Designing a minibinder for a fused MFS/spermidine synthase

A glutamate on a helix, with a phenylalanine beside it, is the landmark of this site on a fused MFS/spermidine synthase from the FCB group of bacteria. The sequence shown may be just one domain of that protein.

Target: MNTKNTNYSYGPLVDVLEYGLDSIPFTNIGSVLLLGMGAGSIIKSLRTKYNCQAPVTAVEIDPVVIDIAYKEFNIGRKEKLEIHCKDAWNFVKNCKTEFDLIIVDIFIDLTVPEKFYTPEFWRMIEKITKNNGFVLFNAGIDLKKKEVRDFVSNLPEEFIFQKNYNVLNSNTVIIKQKI

Starting binder: GPDARMARFLDRVRELARRYAGRSDEEADALIAELRATVRALITDPRERRRYFVGLLVLDSRIRSGRQ

The predicted pose of the binder on its target:
Amino acid sequence: MNTKNTNYSYGPLVDVLEYGLDSIPFTNIGSVLLLGMGAGSIIKSLRTKYNCQAPVTAVEIDPVVIDIAYKEFNIGRKEKLEIHCKDAWNFVKNCKTEFDLIIVDIFIDLTVPEKFYTPEFWRMIEKITKNNGFVLFNAGIDLKKKEVRDFVSNLPEEFIFQKNYNVLNSNTVIIKQKI
Amino acid sequence: GPDARMARFLDRVRELARRYAGRSDEEADALIAELRATVRALITDPRERRRYFVGLLVLDSRIRSGRQ
């Protein structure tokens, strides 16, 4: 049986985020915030593919997901990794540190909760992003160009738009740099 | 309970990963896609569904490791 052209899987969400990560100058990244840890596959990519040894603060709301990541993916062992079992909104609201790279990868099924598209959320993100820092946002699946433009136009003016991607005709990945 | 159900699911994931270790990438991708569709059809709560999707990432990762 020839199965070489049967690619119905997007694979791990890590592949989508890597299109954005490829644009990050990792020599300048000394601290990372990961909102929506999931399986933690992006952390492995940071260490291996991008040779990023910066401390990672990971936020995941679901303790079952954290348990799976720890037990089945060996997340947290011998890594500069701090895991918080919290709502990403509440973590960011109360966060008193700043980061060189913030990865926002929060999905419930195929949907990013609406609160993570709001100007209020992104003003909070801006405040915890170091000057010249980057934000990588997995903004959703099947977004129309108008929706992406509307979202980008509502971002804090401190974020200079760098790139957005329509990855595999499914995911929109947005990269922003704070001046 | 729900925790026991998740544990049984992960046991099945490990079994499938062993079974598929000798299969092509295309066969593994097809299995993962079918299982994702099944989870969507059977699990209506989005938060619970996400847990199973994370388990399927375990499956995908183990199948690829078993071939390398």

The binder has 68 residues and meets the target mainly through its third helix. All structures here are computed, and the effect of each substitution is inferred from a model, not measured. Every substitution is in the binder. Each mutant is built from and compared with the reference, the best design so far, which begins as the starting binder.

1. What happens on changing arginine 14 to isoleucine and arginine 51 to lysine? Arg14, on the first helix, forms a salt bridge with target Glu72. Arg51, on the third, bridges to target Asp62 and rests against it and Val64.

Prediction: The mutant is expected to be a far weaker binder and is dropped. The model finds no reliable placement for it. Isoleucine cannot form a salt bridge and lysine lacks arginine's broad, flat tip, so either could be responsible.

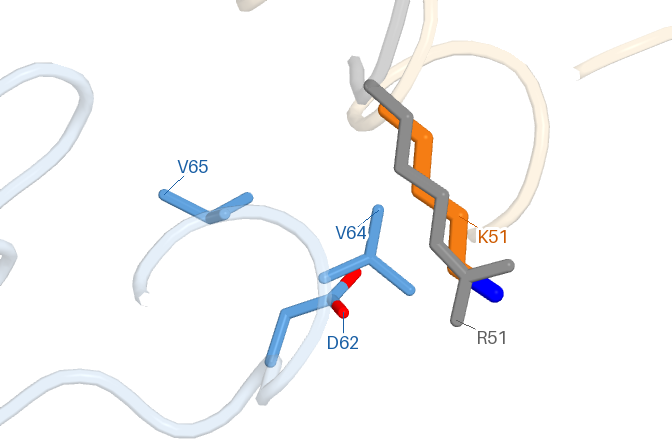
Arginine 51 to lysine near target Asp62, Val64 and Val65, with the old side chain gray, the new one orange and target residues blue. These views use one predicted model apiece and draw its polar contacts as dashes; some don't hold up in repeat predictions, and the text doesn't count them.

2. How does the binder respond to glutamate 27 to tyrosine and arginine 49 to serine? Glu27, on the second helix, has no lasting target contact, while Arg49, on the third, pairs with target Asp109.

Prediction: This pair is predicted to diminish binding, so the reference stays. Neither new residue holds on to the target, although binder Pro46 now meets target Ile108. The lost salt bridge is the likeliest cause.

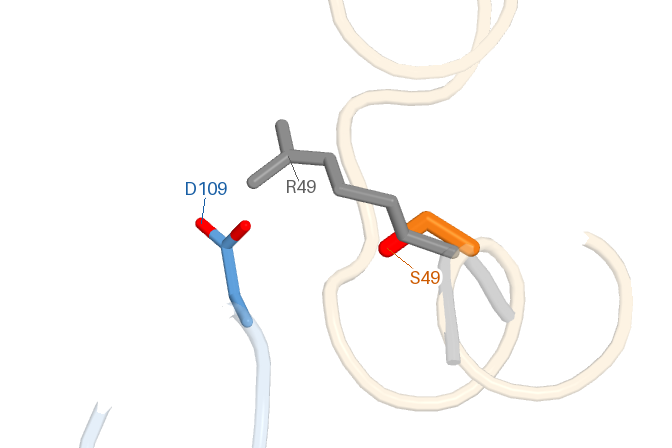
Arginine 49 to serine, shown with target Asp109.

3. What comes of methionine 6 to tryptophan with glutamate 26 to tryptophan? Met6, on the first helix, grazes target Ile68. Glu26, on the second, is outside the interface.

Prediction: The mutant is predicted to bind more weakly and is set aside. Trp6 lies against target Val64 and Ile68, and Trp26 finds no partner. Binder Arg14 loses its bridge to target Glu72, which may outweigh the added hydrophobic contact.

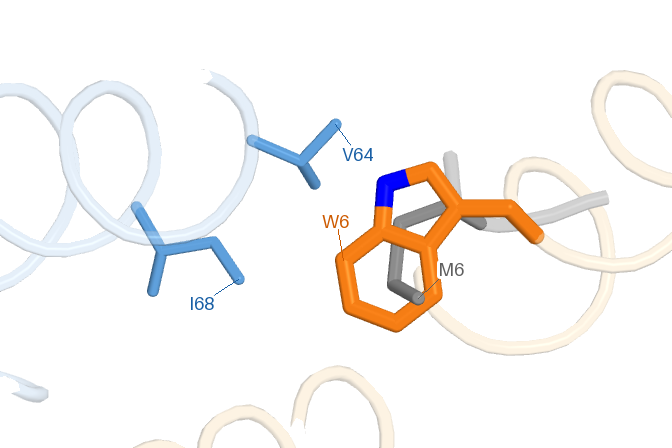
Methionine 6 to tryptophan beside target Val64 and Ile68.

4. What about arginine 14 to tyrosine and arginine 51 to glutamate? These arginines pair with target Glu72 and Asp62, respectively.

Prediction: The substitutions are predicted to be very harmful and are not kept. No trustworthy binding arrangement emerges. Both positive charges are gone, and Glu51 would probably be repelled by target Asp62.

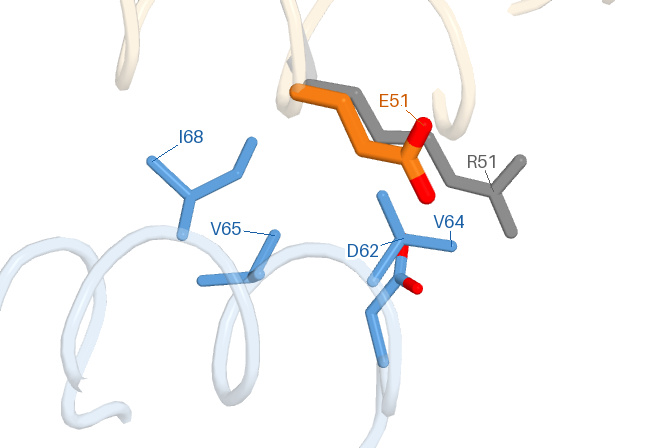
Arginine 51 to glutamate, overlaid on the earlier design's pose, with target Asp62, Val64, Val65 and Ile68.

5. Do phenylalanine 53 to tyrosine and arginine 62 to lysine matter? On the third helix, Phe53 brushes target Asp109 and Arg62 forms a salt bridge with target Glu72.

Prediction: They are predicted to be harmless but bring no gain, and the reference stands. Tyr53 remains at the fringe and Lys62 preserves the bridge, so the interface chemistry hardly changes.

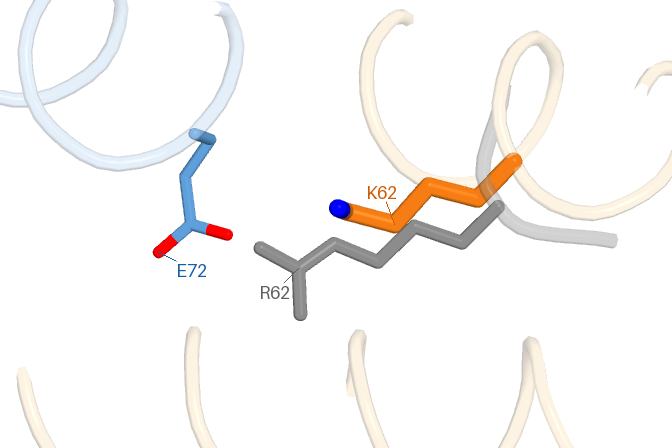
Arginine 62 to lysine opposite target Glu72.

6. What follows from leucine 57 to glutamate and serine 61 to tyrosine? Both lie on the third helix, where Leu57 lightly touches target Ala39 and Phe73, and Ser61 sits against Phe73.

Prediction: Together they are predicted to boost binding, and this mutant becomes the reference. Glu57 nestles against target Ala39 and Ser41, hydrogen bonding to the backbone of both and to the Ser41 side chain. Tyr61 covers target Lys44 and Phe73. The binder shifts, bringing its Leu10 onto target Ile68 and its Val54 onto target Gly38. A carboxylate suits exposed backbone amides and a ring offers more surface than serine, so both substitutions plausibly contribute.

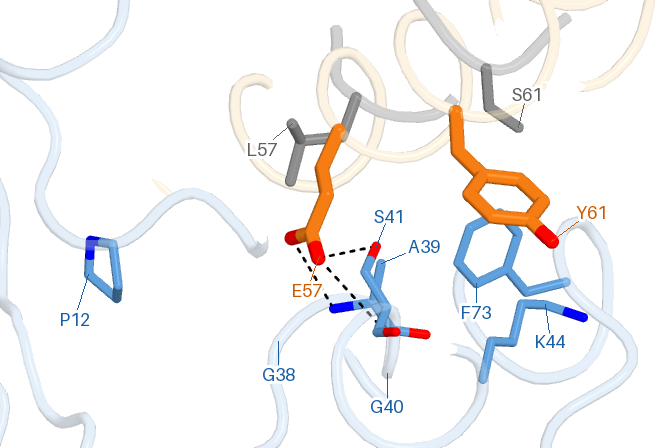
Leucine 57 to glutamate and serine 61 to tyrosine, with target Ala39, Ser41, Lys44 and Phe73 among the residues drawn.

7. How do arginine 51 to serine and glutamate 57 to aspartate fare? Arg51 pairs with target Asp62, and Glu57 hydrogen bonds to target Ala39 and Ser41.

Prediction: A much weaker binder is expected, and the mutant is discarded. Ser51 keeps only the contact with target Val64, which binder Met6 now also meets. Asp57 merely skims target Tyr10. Aspartate keeps the charge but seems too short for the hydrogen bonds, though the missing salt bridge may matter as much.

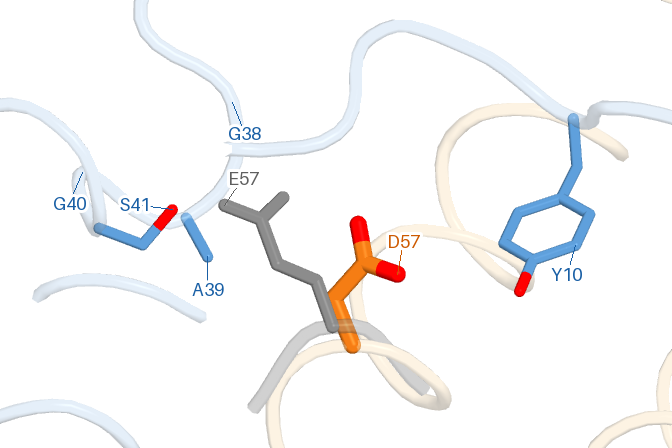
Glutamate 57 to aspartate near target Tyr10, Ala39 and Ser41.

8. What is the effect of arginine 51 to methionine and phenylalanine 53 to tryptophan? Arg51 engages target Asp62 and Val64, while Phe53 has only glancing contact with target Tyr10 and Asp109.

Prediction: This mutant is predicted to bind far more weakly and goes no further. Met51 reaches target Val64 but cannot pair with Asp62, and Trp53 leans on target Asp109 and Leu110. Binder Arg47 takes over the bridge to Asp62, while binder Leu10 leaves target Ile68. A charge supplied from another position apparently does not make up for these changes.

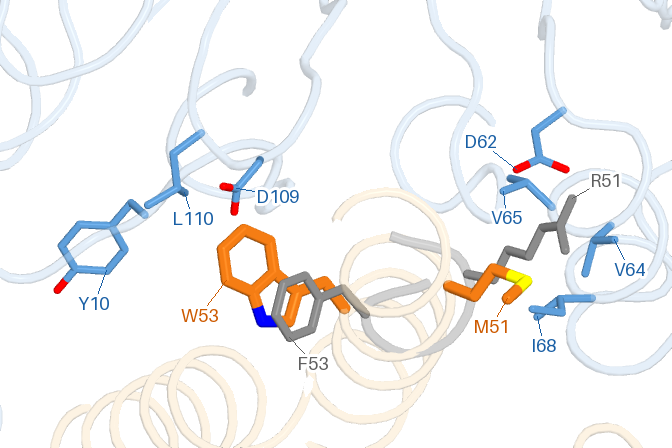
Arginine 51 to methionine and phenylalanine 53 to tryptophan, with target Asp62, Val64, Asp109 and Leu110.

9. Where do arginine 49 to lysine and arginine 50 to phenylalanine lead? These neighbors on the third helix form salt bridges with target Asp109 and Glu60, respectively.

Prediction: They are predicted to diminish binding sharply, leaving the reference in place. Lys49 keeps its bridge, whereas Phe50 contacts target Gly38 and Val65 instead of Glu60. The binder moves, its Pro46 meets target Asp109, and its Glu57 loses the hydrogen bond to target Ala39. Leaving Glu60 without a positive partner is the more probable cause.

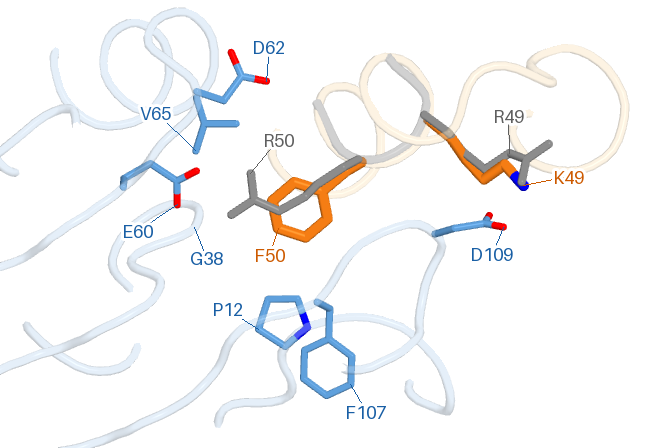
Arginine 50 to phenylalanine and arginine 49 to lysine, with target Gly38, Glu60, Val65 and Asp109.

10. What if the substitutions are glutamate 57 to leucine and arginine 62 to glutamine? Glu57 bonds to target Ala39 and Ser41. Arg62 holds target Glu72 by a salt bridge and a backbone hydrogen bond.

Prediction: The result is expected to be a weaker binder and is not adopted. Leu57 touches target Pro12 and Ala39 but cannot hydrogen bond through its side chain, and Gln62 scarcely reaches target Glu72. Binder Arg36 also loses contact with target Tyr10. Polar interactions vanish at both substituted positions, so the cost may be shared.

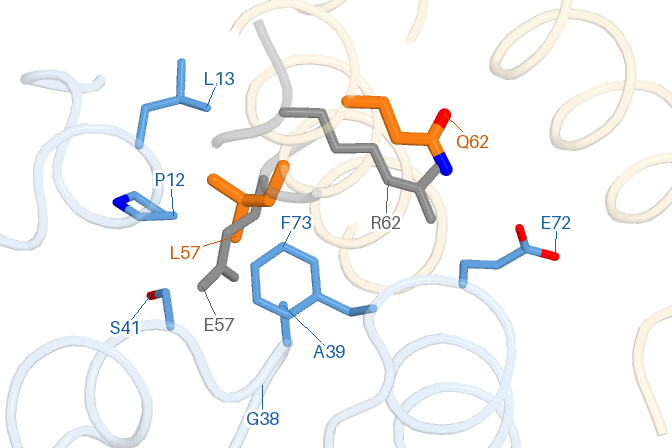
Glutamate 57 to leucine and arginine 62 to glutamine, with target Pro12, Ala39, Ser41 and Glu72.

11. How do isoleucine 32 to leucine and proline 46 to phenylalanine play out? Ile32, on the second helix, makes no regular target contact. Pro46, early in the third, just brushes target Ile108 and Asp109.

Prediction: The pair is predicted to be harmful and is left behind. Leu32 stays out of the interface and Phe46 settles on target Ile108. However, binder Leu10 leaves target Ile68, and binder Glu57 loses its hydrogen bond to target Ala39 and its close fit against Ser41. The substitutions may disturb how the helix is seated.

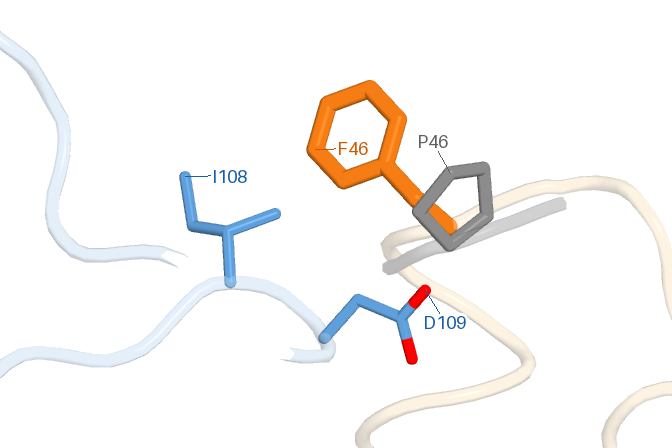
Proline 46 to phenylalanine next to target Ile108 and Asp109.

12. What results from arginine 14 to alanine and arginine 62 to isoleucine? Both arginines form salt bridges with target Glu72.

Prediction: The mutant is predicted to bind more weakly, so the reference is unchanged. Neither replacement keeps a stable target contact, which suggests that Glu72 needs a positive partner.

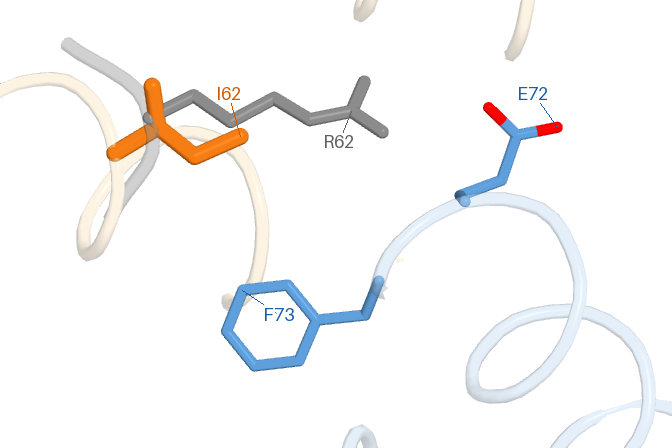
Arginine 62 to isoleucine, shown with target Glu72 and Phe73.

13. And glycine 55 to isoleucine with arginine 64 to lysine? Both positions are on the third helix, and neither has a persistent target contact.

Prediction: These substitutions are predicted to be helpful, and the mutant is the new reference. Ile55 rests on target Ile68 while binder Leu10 gives up that contact, and Lys64 lightly touches target Asp15. Replacing glycine probably adds hydrophobic surface and steadies the helix, though its effect is not separated from that of Lys64.

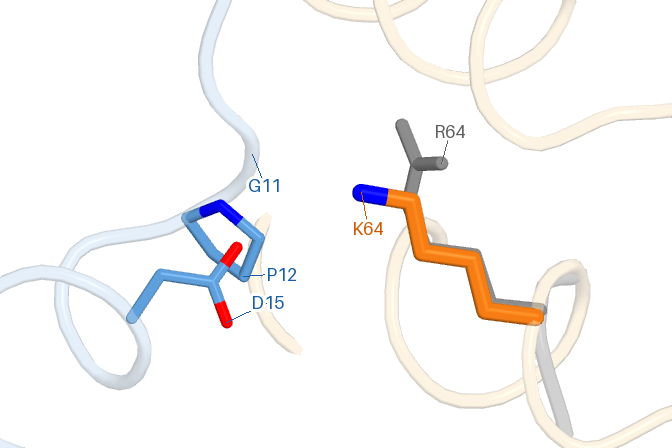
Arginine 64 to lysine near target Gly11, Pro12 and Asp15.

14. What do methionine 6 to isoleucine and arginine 50 to tyrosine do? Met6 skims target Val64 and Ile68, and Arg50 pairs with target Glu60.

Prediction: They are predicted to diminish binding and are not carried forward. Ile6 remains marginal. Tyr50 hydrogen bonds to target Glu60 and lies against it and Val65, while binder Val54 loses target Ile68. A neutral hydrogen bond seems an incomplete replacement for the salt bridge.

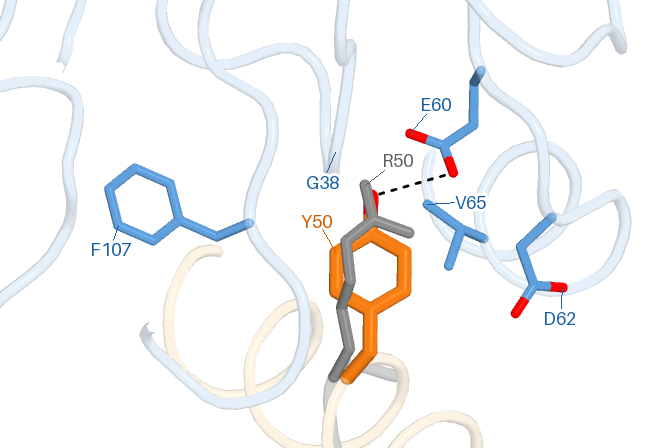
Arginine 50 to tyrosine among target Gly38, Glu60, Asp62, Val65 and Phe107.

15. How about arginine 47 to valine and isoleucine 55 to leucine? Arg47, on the third helix, now only grazes target Asp62, and Ile55 contacts target Ile68.

Prediction: The mutant is expected to bind about as well as the reference, which is retained. Val47 is equally peripheral, and Leu55 still meets Ile68. Either aliphatic side chain appears to serve at position 55.

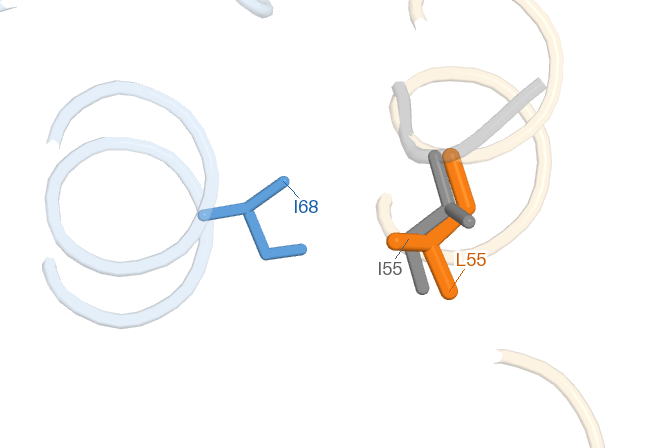
Isoleucine 55 to leucine against target Ile68.

16. What happens with arginine 50 to serine and arginine 51 to phenylalanine? These arginines bridge to target Glu60 and Asp62, respectively.

Prediction: Binding is predicted to be greatly diminished, and the mutant is rejected. In a shifted pose, Ser50 hydrogen bonds to the backbone of target Asp109, and Phe51 covers target Asp62, Val64 and Val65. Binder Arg36 and Arg40 gain hydrogen bonds to target Tyr10, and binder Phe53 meets Asp109. These gains apparently cannot offset the lost salt bridges.

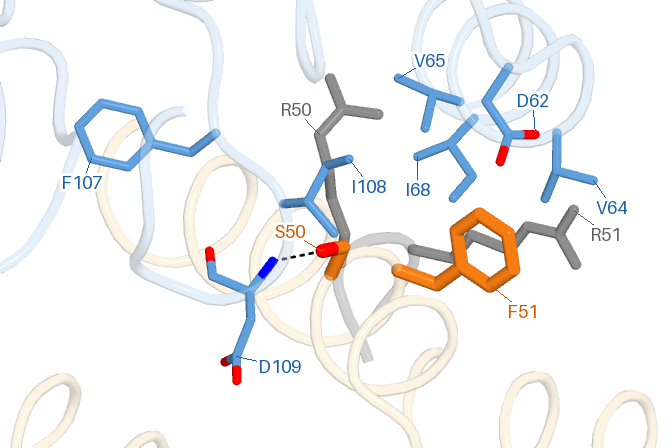
Arginine 51 to phenylalanine and arginine 50 to serine, with target Asp62, Val64, Val65 and Asp109.

17. What is the outcome of arginine 19 to glutamate and arginine 62 to lysine? Arg19, on the first helix, is outside the interface. Arg62 has both a salt bridge and a backbone hydrogen bond to target Glu72.

Prediction: The pair is predicted to be harmless, without displacing the reference. Glu19 finds no target partner, and Lys62 keeps the hydrogen bond but not the bridge. That bridge may be dispensable while binder Arg14 still pairs with Glu72.

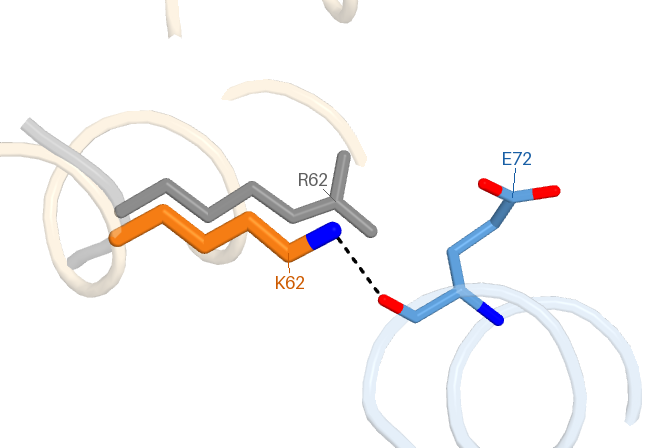
Arginine 62 to lysine beside target Glu72.

The best design overall is mutant 13, which is predicted to bind far more tightly than the starting binder, with a confidently modelled interface. It carries glycine 55 to isoleucine, leucine 57 to glutamate, serine 61 to tyrosine and arginine 64 to lysine.

Final binder: GPDARMARFLDRVRELARRYAGRSDEEADALIAELRATVRALITDPRERRRYFVILEVLDYRIKSGRQ

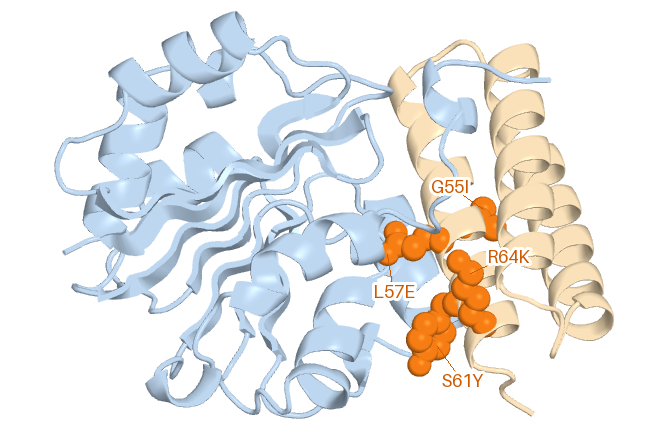
The whole final complex, with the target pale blue, the binder pale orange and side chains that differ from the start as orange spheres.

What does this target want from a binder? The predictions favor positive side chains facing its acidic residues: binder Arg49 at target Asp109, Arg50 at Glu60, Arg51 at Asp62, and Arg14 with arginine or lysine 62 at Glu72. Lysine can also form the bridge at position 49. Every mutant replacing Arg50 or Arg51 is predicted to be weaker, and those replacing Arg51 much weaker, although each carries another substitution too.

Between these charges, the predictions favor aliphatic side chains: binder Val54 against target Gly38, Ala39, Val65 and Ile68, isoleucine or leucine 55 on target Ile68, and Val58 on target Glu72 and Phe73. They also favor a glutamate at binder position 57, long enough to hydrogen bond to target Ser41, together with a tyrosine at 61 over target Lys44 and Phe73. They argue against shortening Glu57, trading salt bridges for hydrophobic contact, and adding bulky rings at peripheral positions such as 6 and 46, where new contacts come with the loss of existing ones.